Engineer: Which surface of the target does the binder cover? The target is a DUF3006 domain-containing protein, or possibly one domain of it: MAKEKTVVIVNVGVALQMFRLEDGSFAKVLPDEEVTLPASVLDLPGLRCLIAREEIEVKDDSATNRKIRAEMAKITKPDPWDSKSVKELEDGGEY

The starting nanobody is: QVQLQESGGGLVQPGGSLRLSCAASGSISSIDAMGWYRQPPGKQREWVATIFSDGEILYADSVKGRFAISRDNAKNTVYLQMNDLKPEDTAVYYCNARWDVYSSWGQGTQVTVSS

The two are predicted to dock like this:
Amino acid sequence: MAKEKTVVIVNVGVALQMFRLEDGSFAKVLPDEEVTLPASVLDLPGLRCLIAREEIEVKDDSATNRKIRAEMAKITKPDPWDSKSVKELEDGGEY
Amino acid sequence: QVQLQESGGGLVQPGGSLRLSCAASGSISSIDAMGWYRQPPGKQREWVATIFSDGEILYADSVKGRFAISRDNAKNTVYLQMNDLKPEDTAVYYCNARWDVYSSWGQGTQVTVSS
Repeated sequence: MAKEKTVVIVNVGVALQMFRLEDGSFAKVLPDEEVTLPASVLDLPGLRCLIAREEIEVKDDSATNRKIRAEMAKITKPDPWDSKSVKELEDGGEY
Repeated sequence: QVQLQESGGGLVQPGGSLRLSCAASGSISSIDAMGWYRQPPGKQREWVATIFSDGEILYADSVKGRFAISRDNAKNTVYLQMNDLKPEDTAVYYCNARWDVYSSWGQGTQVTVSS
């Protein structure tokens, strides 16, 4: 049996935050609340997005926060008015 | 995209009641939660109440017992019944909807509690 590593996340914003867990339920994190969760939650797209937006952070782990923010910056969809992203999709519509 | 339309704000005396409504339209089938926030004059926006698609309801401590959130799933509308209003409840109230990694905000409706 593998030992489950945990992380502590904290909601550093003013809004209630939520993200989907693997089982389909929601993690719900109140403003200023700290929650201990399995470290595997750091792979969840919702939580990674919230970390990238600096609404949630991994407590006492600035390296992990920076890593996730850098990784998410490469895949964050631009403003919907960014015509380059939309244009690339349309131009690539060969079949 | 989800669009939100708030209504029901107004001027009320302390101890009075108001009911806010927020109708959701657009890509509403995947909404995970709807809720209310408020921004008092000169202060940060603060969370008030949220109702989740699983039926759970959460309230901020400052409004527990006075406010009640409810949802009409057929109309994709949430309500905030505000009772025993106090001057401290004066704020612009915003509806919020969340789905996946996204959220949407309404334009806000003013609630003023003044004697």

Analyst: It covers a largely hydrophobic stretch of loop and strand around target Ala15, Leu16, Met18 and Phe26, flanked by the basic Arg20 and Lys28, and reaches a helix at Arg53. Numbering is sequential along each chain, not by an antibody scheme. None of these binders has been made or assayed, so structures and outcomes alike are predictions.

Engineer: Can the Y102F and S103P mutant out-bind the starting design?

Analyst: Yes, it is predicted to, and it becomes the working design. Neither CDR3 position had a steady contact, and now both graze target Arg53. Binder Asp100 also gains a hydrogen bond to the backbone of target Arg20. Proline restricts a backbone, so the gain may come from shaping the loop.

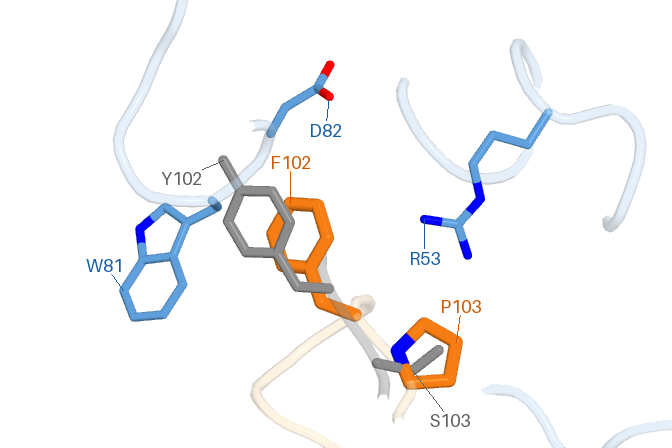
Y102F and S103P near target Arg53, Trp81 and Asp82, with old side chains gray, new ones orange and target residues blue. In every panel, a dashed line is a polar contact in that particular model; the discussion ignores those that don't recur across predictions.

Engineer: I'm worried D100S with V101I might wreck binding. Should I be?

Analyst: No, predicted binding improves, and both carry forward. Position 100 trades its hydrogen bond for contact with target Phe26. Ile101 keeps valine's place against target Phe19, Gly46, Cys49 and Leu50, and its backbone hydrogen bond to Arg53. The extra carbon may fill that hydrophobic site better, though either mutation could be responsible.

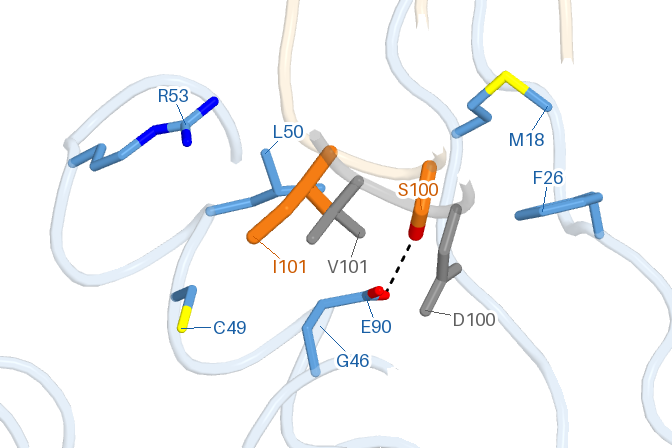
V101I and D100S with target Phe26, Gly46, Cys49, Leu50 and Arg53.

Engineer: True or false: L58Y with R98K would cost the working design some binding.

Analyst: True, the predicted loss is large. In CDR2, Leu58 only brushed target Leu16 and Leu30, while tyrosine presses against both and Lys28. In CDR3, Lys98 keeps target Met18 but drops arginine's hydrogen bonds to Gln17 and the Leu16 backbone. The binder shifts, and its framework Tyr37 loses a hydrogen bond to that same backbone.

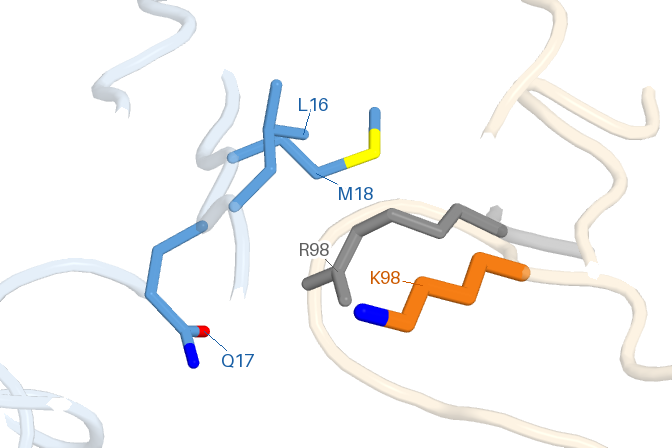
R98K beside target Leu16, Gln17 and Met18.

Engineer: Can F52I with L58F beat the working design?

Analyst: No, it falls far short in the prediction. In CDR2, Phe52 lay against target Leu16, Met18 and Lys28, and isoleucine gives up Leu16 for Phe26. Phe58 contacts what tyrosine did, and again the binder moves and Tyr37 loses its hydrogen bond. A ring at 58 may push the framework out of place.

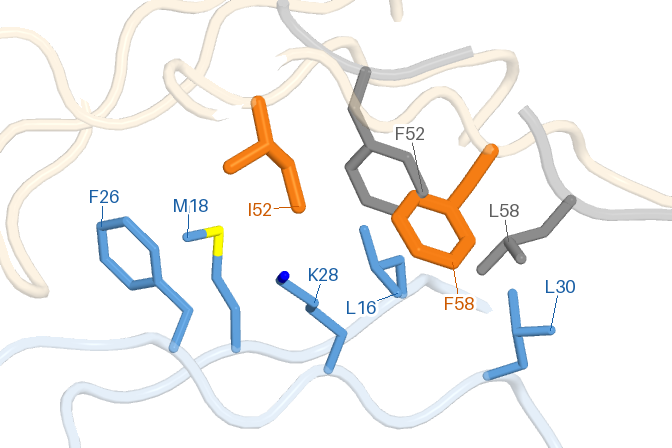
F52I and L58F with target Leu16, Met18, Phe26, Lys28 and Leu30.

Engineer: Should I worry that R98F with S100D will ruin binding?

Analyst: Yes, binding is predicted to worsen sharply. Phe98 touches target Met18 but cannot make arginine's hydrogen bonds. Asp100 leaves target Phe26 and only skims Met18 and Arg20, so both positions give something up.

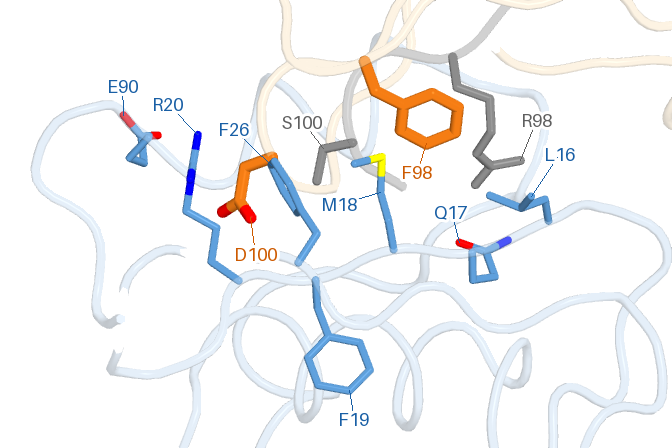
R98F and S100D with target Leu16, Gln17, Met18, Arg20 and Phe26.

Engineer: True or false: A33V with F52Y would weaken binding.

Analyst: True, the modelled drop is large, and the mutant has no reliable placement on the target. Ala33 in CDR1 just reached target Met18, which Phe52 also contacts. Added bulk or a hydroxyl might crowd that spot, but there are no trustworthy new contacts to confirm it.

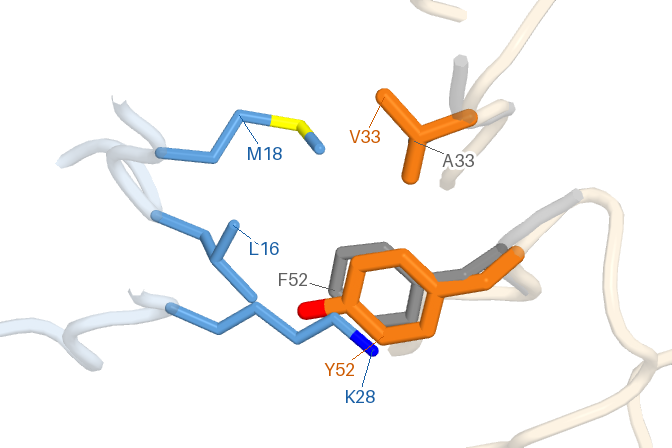
F52Y and A33V laid onto the working design's pose, near target Leu16, Met18 and Lys28.

Engineer: Can D54S with L58M out-bind the working design?

Analyst: No, the prediction is about a tie, so the working design stands. Ser54 in CDR2 loses aspartate's salt bridge to target Lys28, while flexible Met58 settles against target Leu30. Either that bridge is worth little or the methionine offsets it.

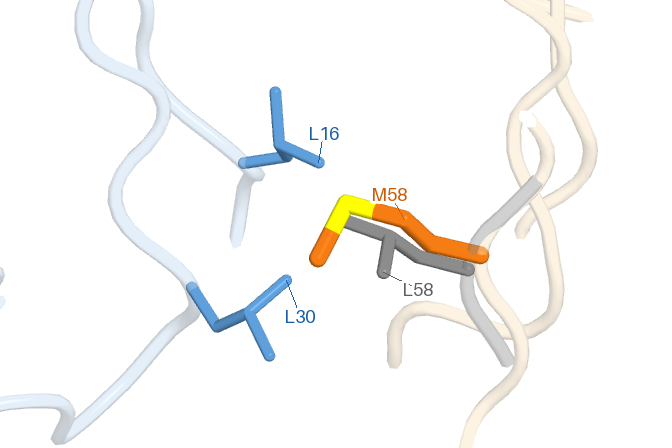
L58M beside target Leu16 and Leu30.

Engineer: I'm worried about F52Y with E56K. Should I be?

Analyst: Yes, predicted binding falls steeply, with no dependable pose. Glu56 in CDR2 formed a salt bridge with target Lys28, which a lysine would be expected to repel. But F52Y also appeared in the earlier mutant that lost its pose, so the charge reversal can't take all the blame on this evidence.

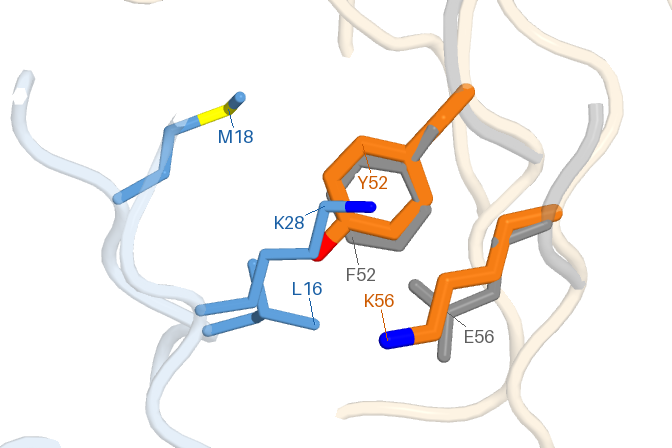
F52Y and E56K laid onto the working design's pose, near target Leu16, Met18 and Lys28.

Engineer: True or false: S100G with F102G would cost binding.

Analyst: True, a great deal in the prediction, and the binding arrangement becomes uncertain. Ser100 rested on target Phe26, and Phe102 grazed Arg53. Glycines remove both side chains and probably loosen the loop on either side of Ile101.

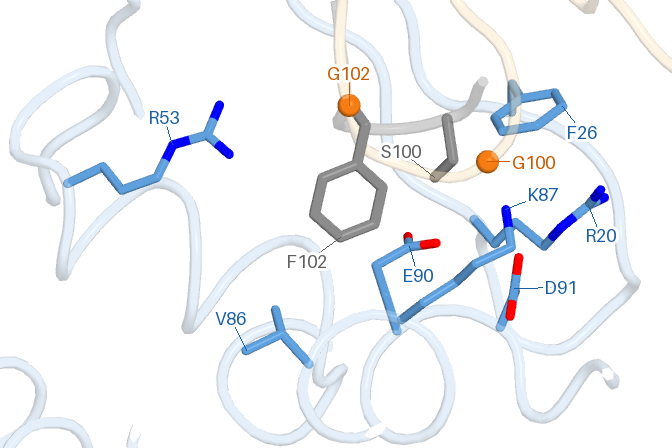
S100G and F102G laid onto the working design's pose, near target Phe26, Arg53, Val86 and Glu90.

Engineer: Can S100D with I101F outdo the working design?

Analyst: No, it is predicted to be far weaker. Asp100 keeps target Phe26 and hydrogen-bonds to the Arg20 backbone. Phe101 still meets target Gly46, Cys49 and Leu50, but loses Phe19 and the backbone bond to Arg53 as the binder shifts. The ring may be too bulky to sit as isoleucine does.

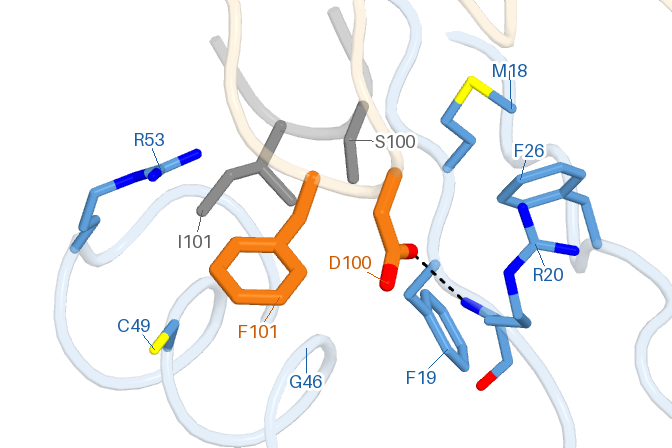
I101F and S100D with target Phe19, Arg20, Phe26, Gly46, Cys49 and Arg53.

Engineer: Might R98L with W99R wreck binding?

Analyst: No, it should enhance it by the prediction, and this becomes the working design. Leu98 keeps target Met18 and loses arginine's hydrogen bonds, but also removes a positive charge close to target Arg53. Trp99 had no steady contact, while Arg99 brushes the acidic target Asp91. The pose shifts, and binder Thr50 meets target Leu16. Better-placed charge is a plausible reason, though neither mutation is isolated.

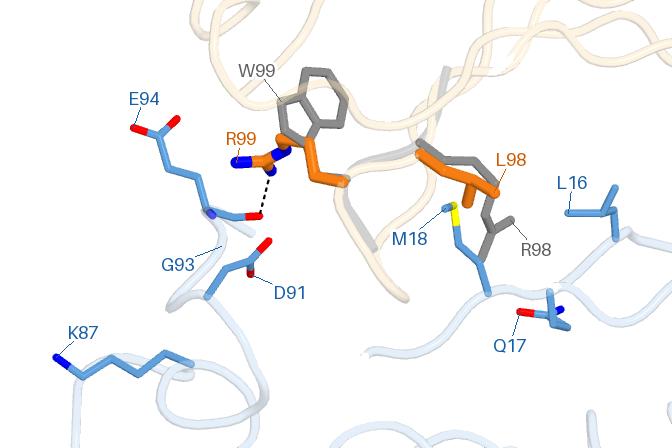
R98L and W99R with target Leu16, Gln17, Met18 and Asp91.

Engineer: True or false: D32A with S100V would lose some binding.

Analyst: True, the computed loss is large, and no convincing pose remains. Asp32 in CDR1 lay against target Met18 and Phe26. In the new working design, Ser100 touches Phe26 and hydrogen-bonds to target Glu90. Alanine has less reach, and valine lacks the hydroxyl, so either could matter.

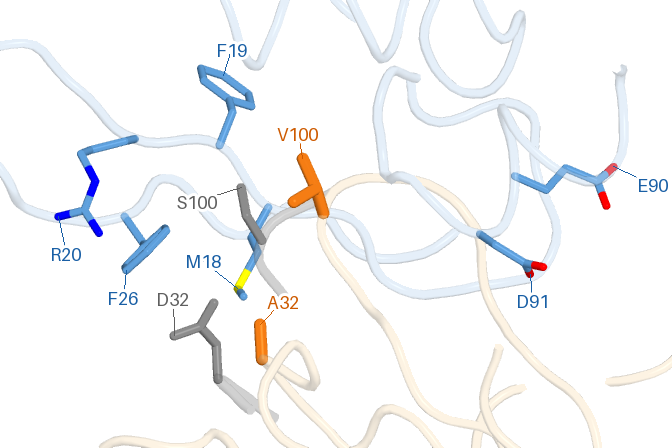
S100V and D32A with target Met18, Phe26 and Glu90.

Engineer: Can D32V with I101Q out-bind the working design?

Analyst: No, it is predicted to fall far short and can't be placed with confidence. Valine changes the side chain facing target Met18 and Phe26. Glutamine offers a polar amide to the site around target Phe19 and Leu50, a likely mismatch where isoleucine fitted.

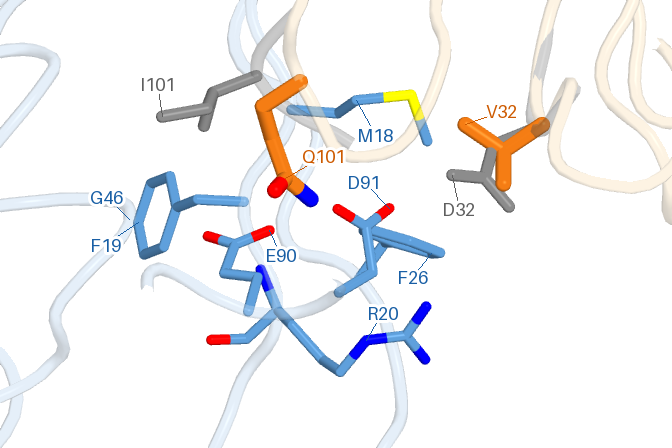
I101Q and D32V laid onto the working design's pose, near target Met18, Phe19, Phe26 and Gly46.

Engineer: I'm worried D32Q with D54T might spoil binding. Should I be?

Analyst: No, predicted binding is about unchanged, and the working design stays. Gln32 keeps target Met18 and Phe26, while Thr54 loses the salt bridge to Lys28. Along with the D54S tie, this suggests that bridge is dispensable, and that 32 needs no charge.

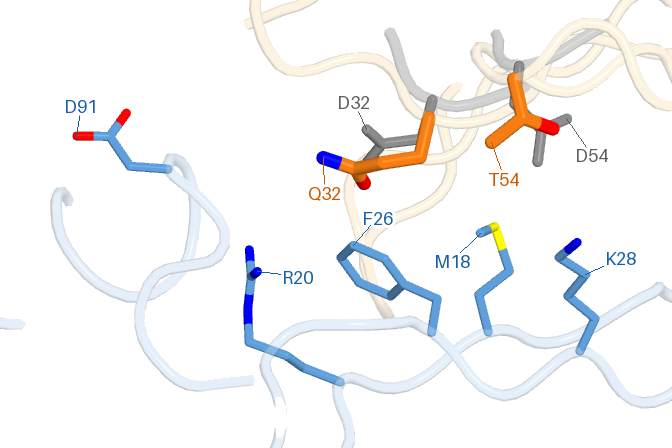
D32Q and D54T with target Met18, Phe26 and Lys28.

Engineer: True or false: L98K with F102Y would cost some binding.

Analyst: True, predicted binding is lower. Lys98 keeps target Met18 and gains a hydrogen bond to Gln17, but returns positive charge near Arg53. Phe102 sits against target Val86 and Leu89 in the working design, whereas tyrosine leaves Val86 and lies along Leu89 to Gly92. The added contacts may not repay the repulsion or the lost hydrophobic fit.

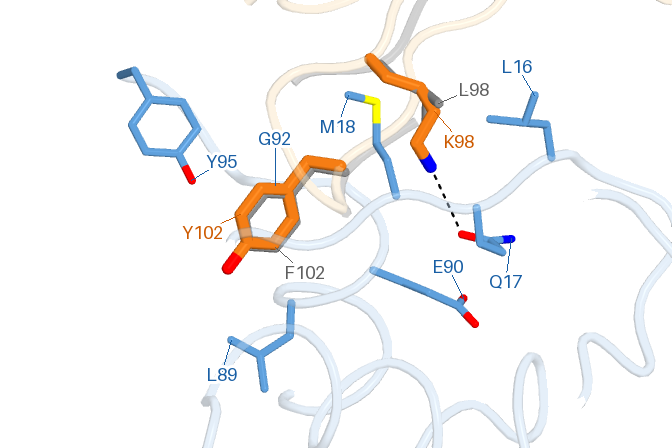
F102Y and L98K with target Gln17, Met18, Leu89, Glu90 and Gly92.

Engineer: Can D32E with R99Y beat the working design?

Analyst: No, it falls short in the prediction. Glu32 keeps aspartate's contacts with target Met18 and Phe26. Tyr99 rests on target Trp81, giving up arginine's light touch on Asp91. Positive charge may be more useful here than a ring.

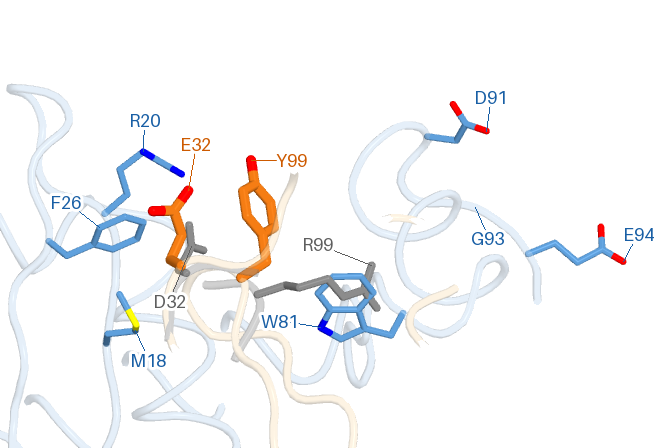
R99Y and D32E with target Met18, Phe26, Trp81 and Asp91.

Engineer: Should I worry about D32Y with D54N?

Analyst: Yes, predicted binding drops heavily, and no pose is credible. Asn54 cannot form aspartate's salt bridge to target Lys28, but serine and threonine were tolerated there. That points toward Tyr32, perhaps too large beside target Met18 and Phe26.

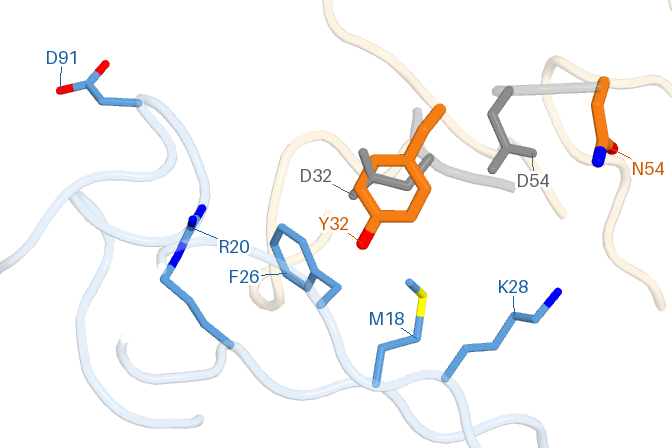
D32Y and D54N with target Met18, Arg20, Phe26 and Lys28.

Engineer: True or false: L98F with P103T would cost the working design binding.

Analyst: True, the predicted loss is large. Phe98 touches target Met18 as leucine did, and position 103 swaps a faint contact with target Arg53 for one with Trp81. Binder Thr50 loses target Leu16, and Ser100 loses Phe26. A bulkier residue or a looser loop might disturb the fit, but the contacts don't fully explain the drop.

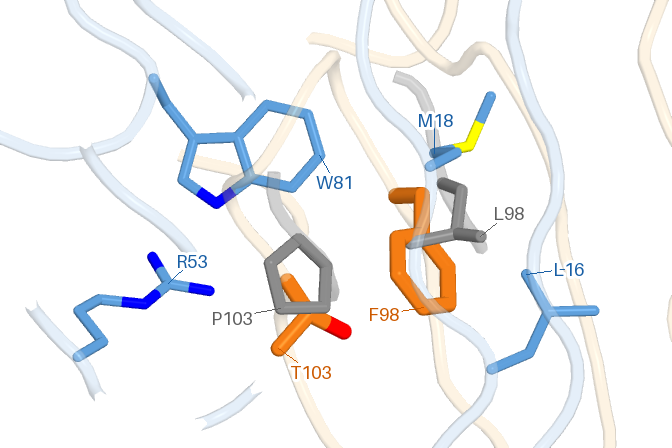
L98F and P103T with target Leu16, Met18, Arg53 and Trp81.

Engineer: Which design comes out best?

Analyst: The one carrying R98L, W99R, D100S, V101I, Y102F and S103P, all in CDR3. It has a confidently modelled interface and is predicted to bind far better than the start: QVQLQESGGGLVQPGGSLRLSCAASGSISSIDAMGWYRQPPGKQREWVATIFSDGEILYADSVKGRFAISRDNAKNTVYLQMNDLKPEDTAVYYCNALRSIFPSWGQGTQVTVSS

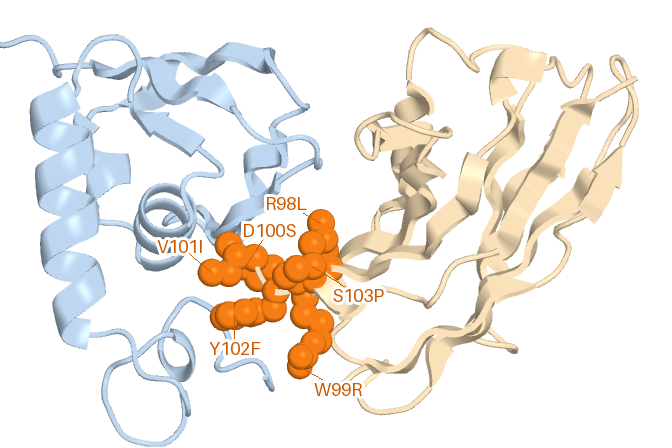
The whole final complex, with the target pale blue, the binder pale orange and side chains that differ from the start as orange spheres.

Engineer: So what does this target want from a binder?

Analyst: The predictions favor hydrophobic cover for target Leu16 and Met18, supplied by binder Trp47, Thr50, Phe52 and Leu98, with Tyr37 hydrogen-bonding to the Leu16 backbone. In CDR3 they favor a branched aliphatic residue at 101 against target Phe19 and Leu50, serine at 100 for Phe26 and Glu90, phenylalanine at 102 for Val86 and Leu89, arginine at 99 near Asp91, and proline at 103. Binder position 32 suits aspartate or glutamine. Keep Glu56 facing target Lys28, while Asp54 looks replaceable.

They disfavor rings at binder positions 32, 58, 98 and 101, lysine at 56 or 98, replacing Phe52, a polar residue at 101, and glycines flanking it. Every mutation came paired with another, so these preferences are inferences.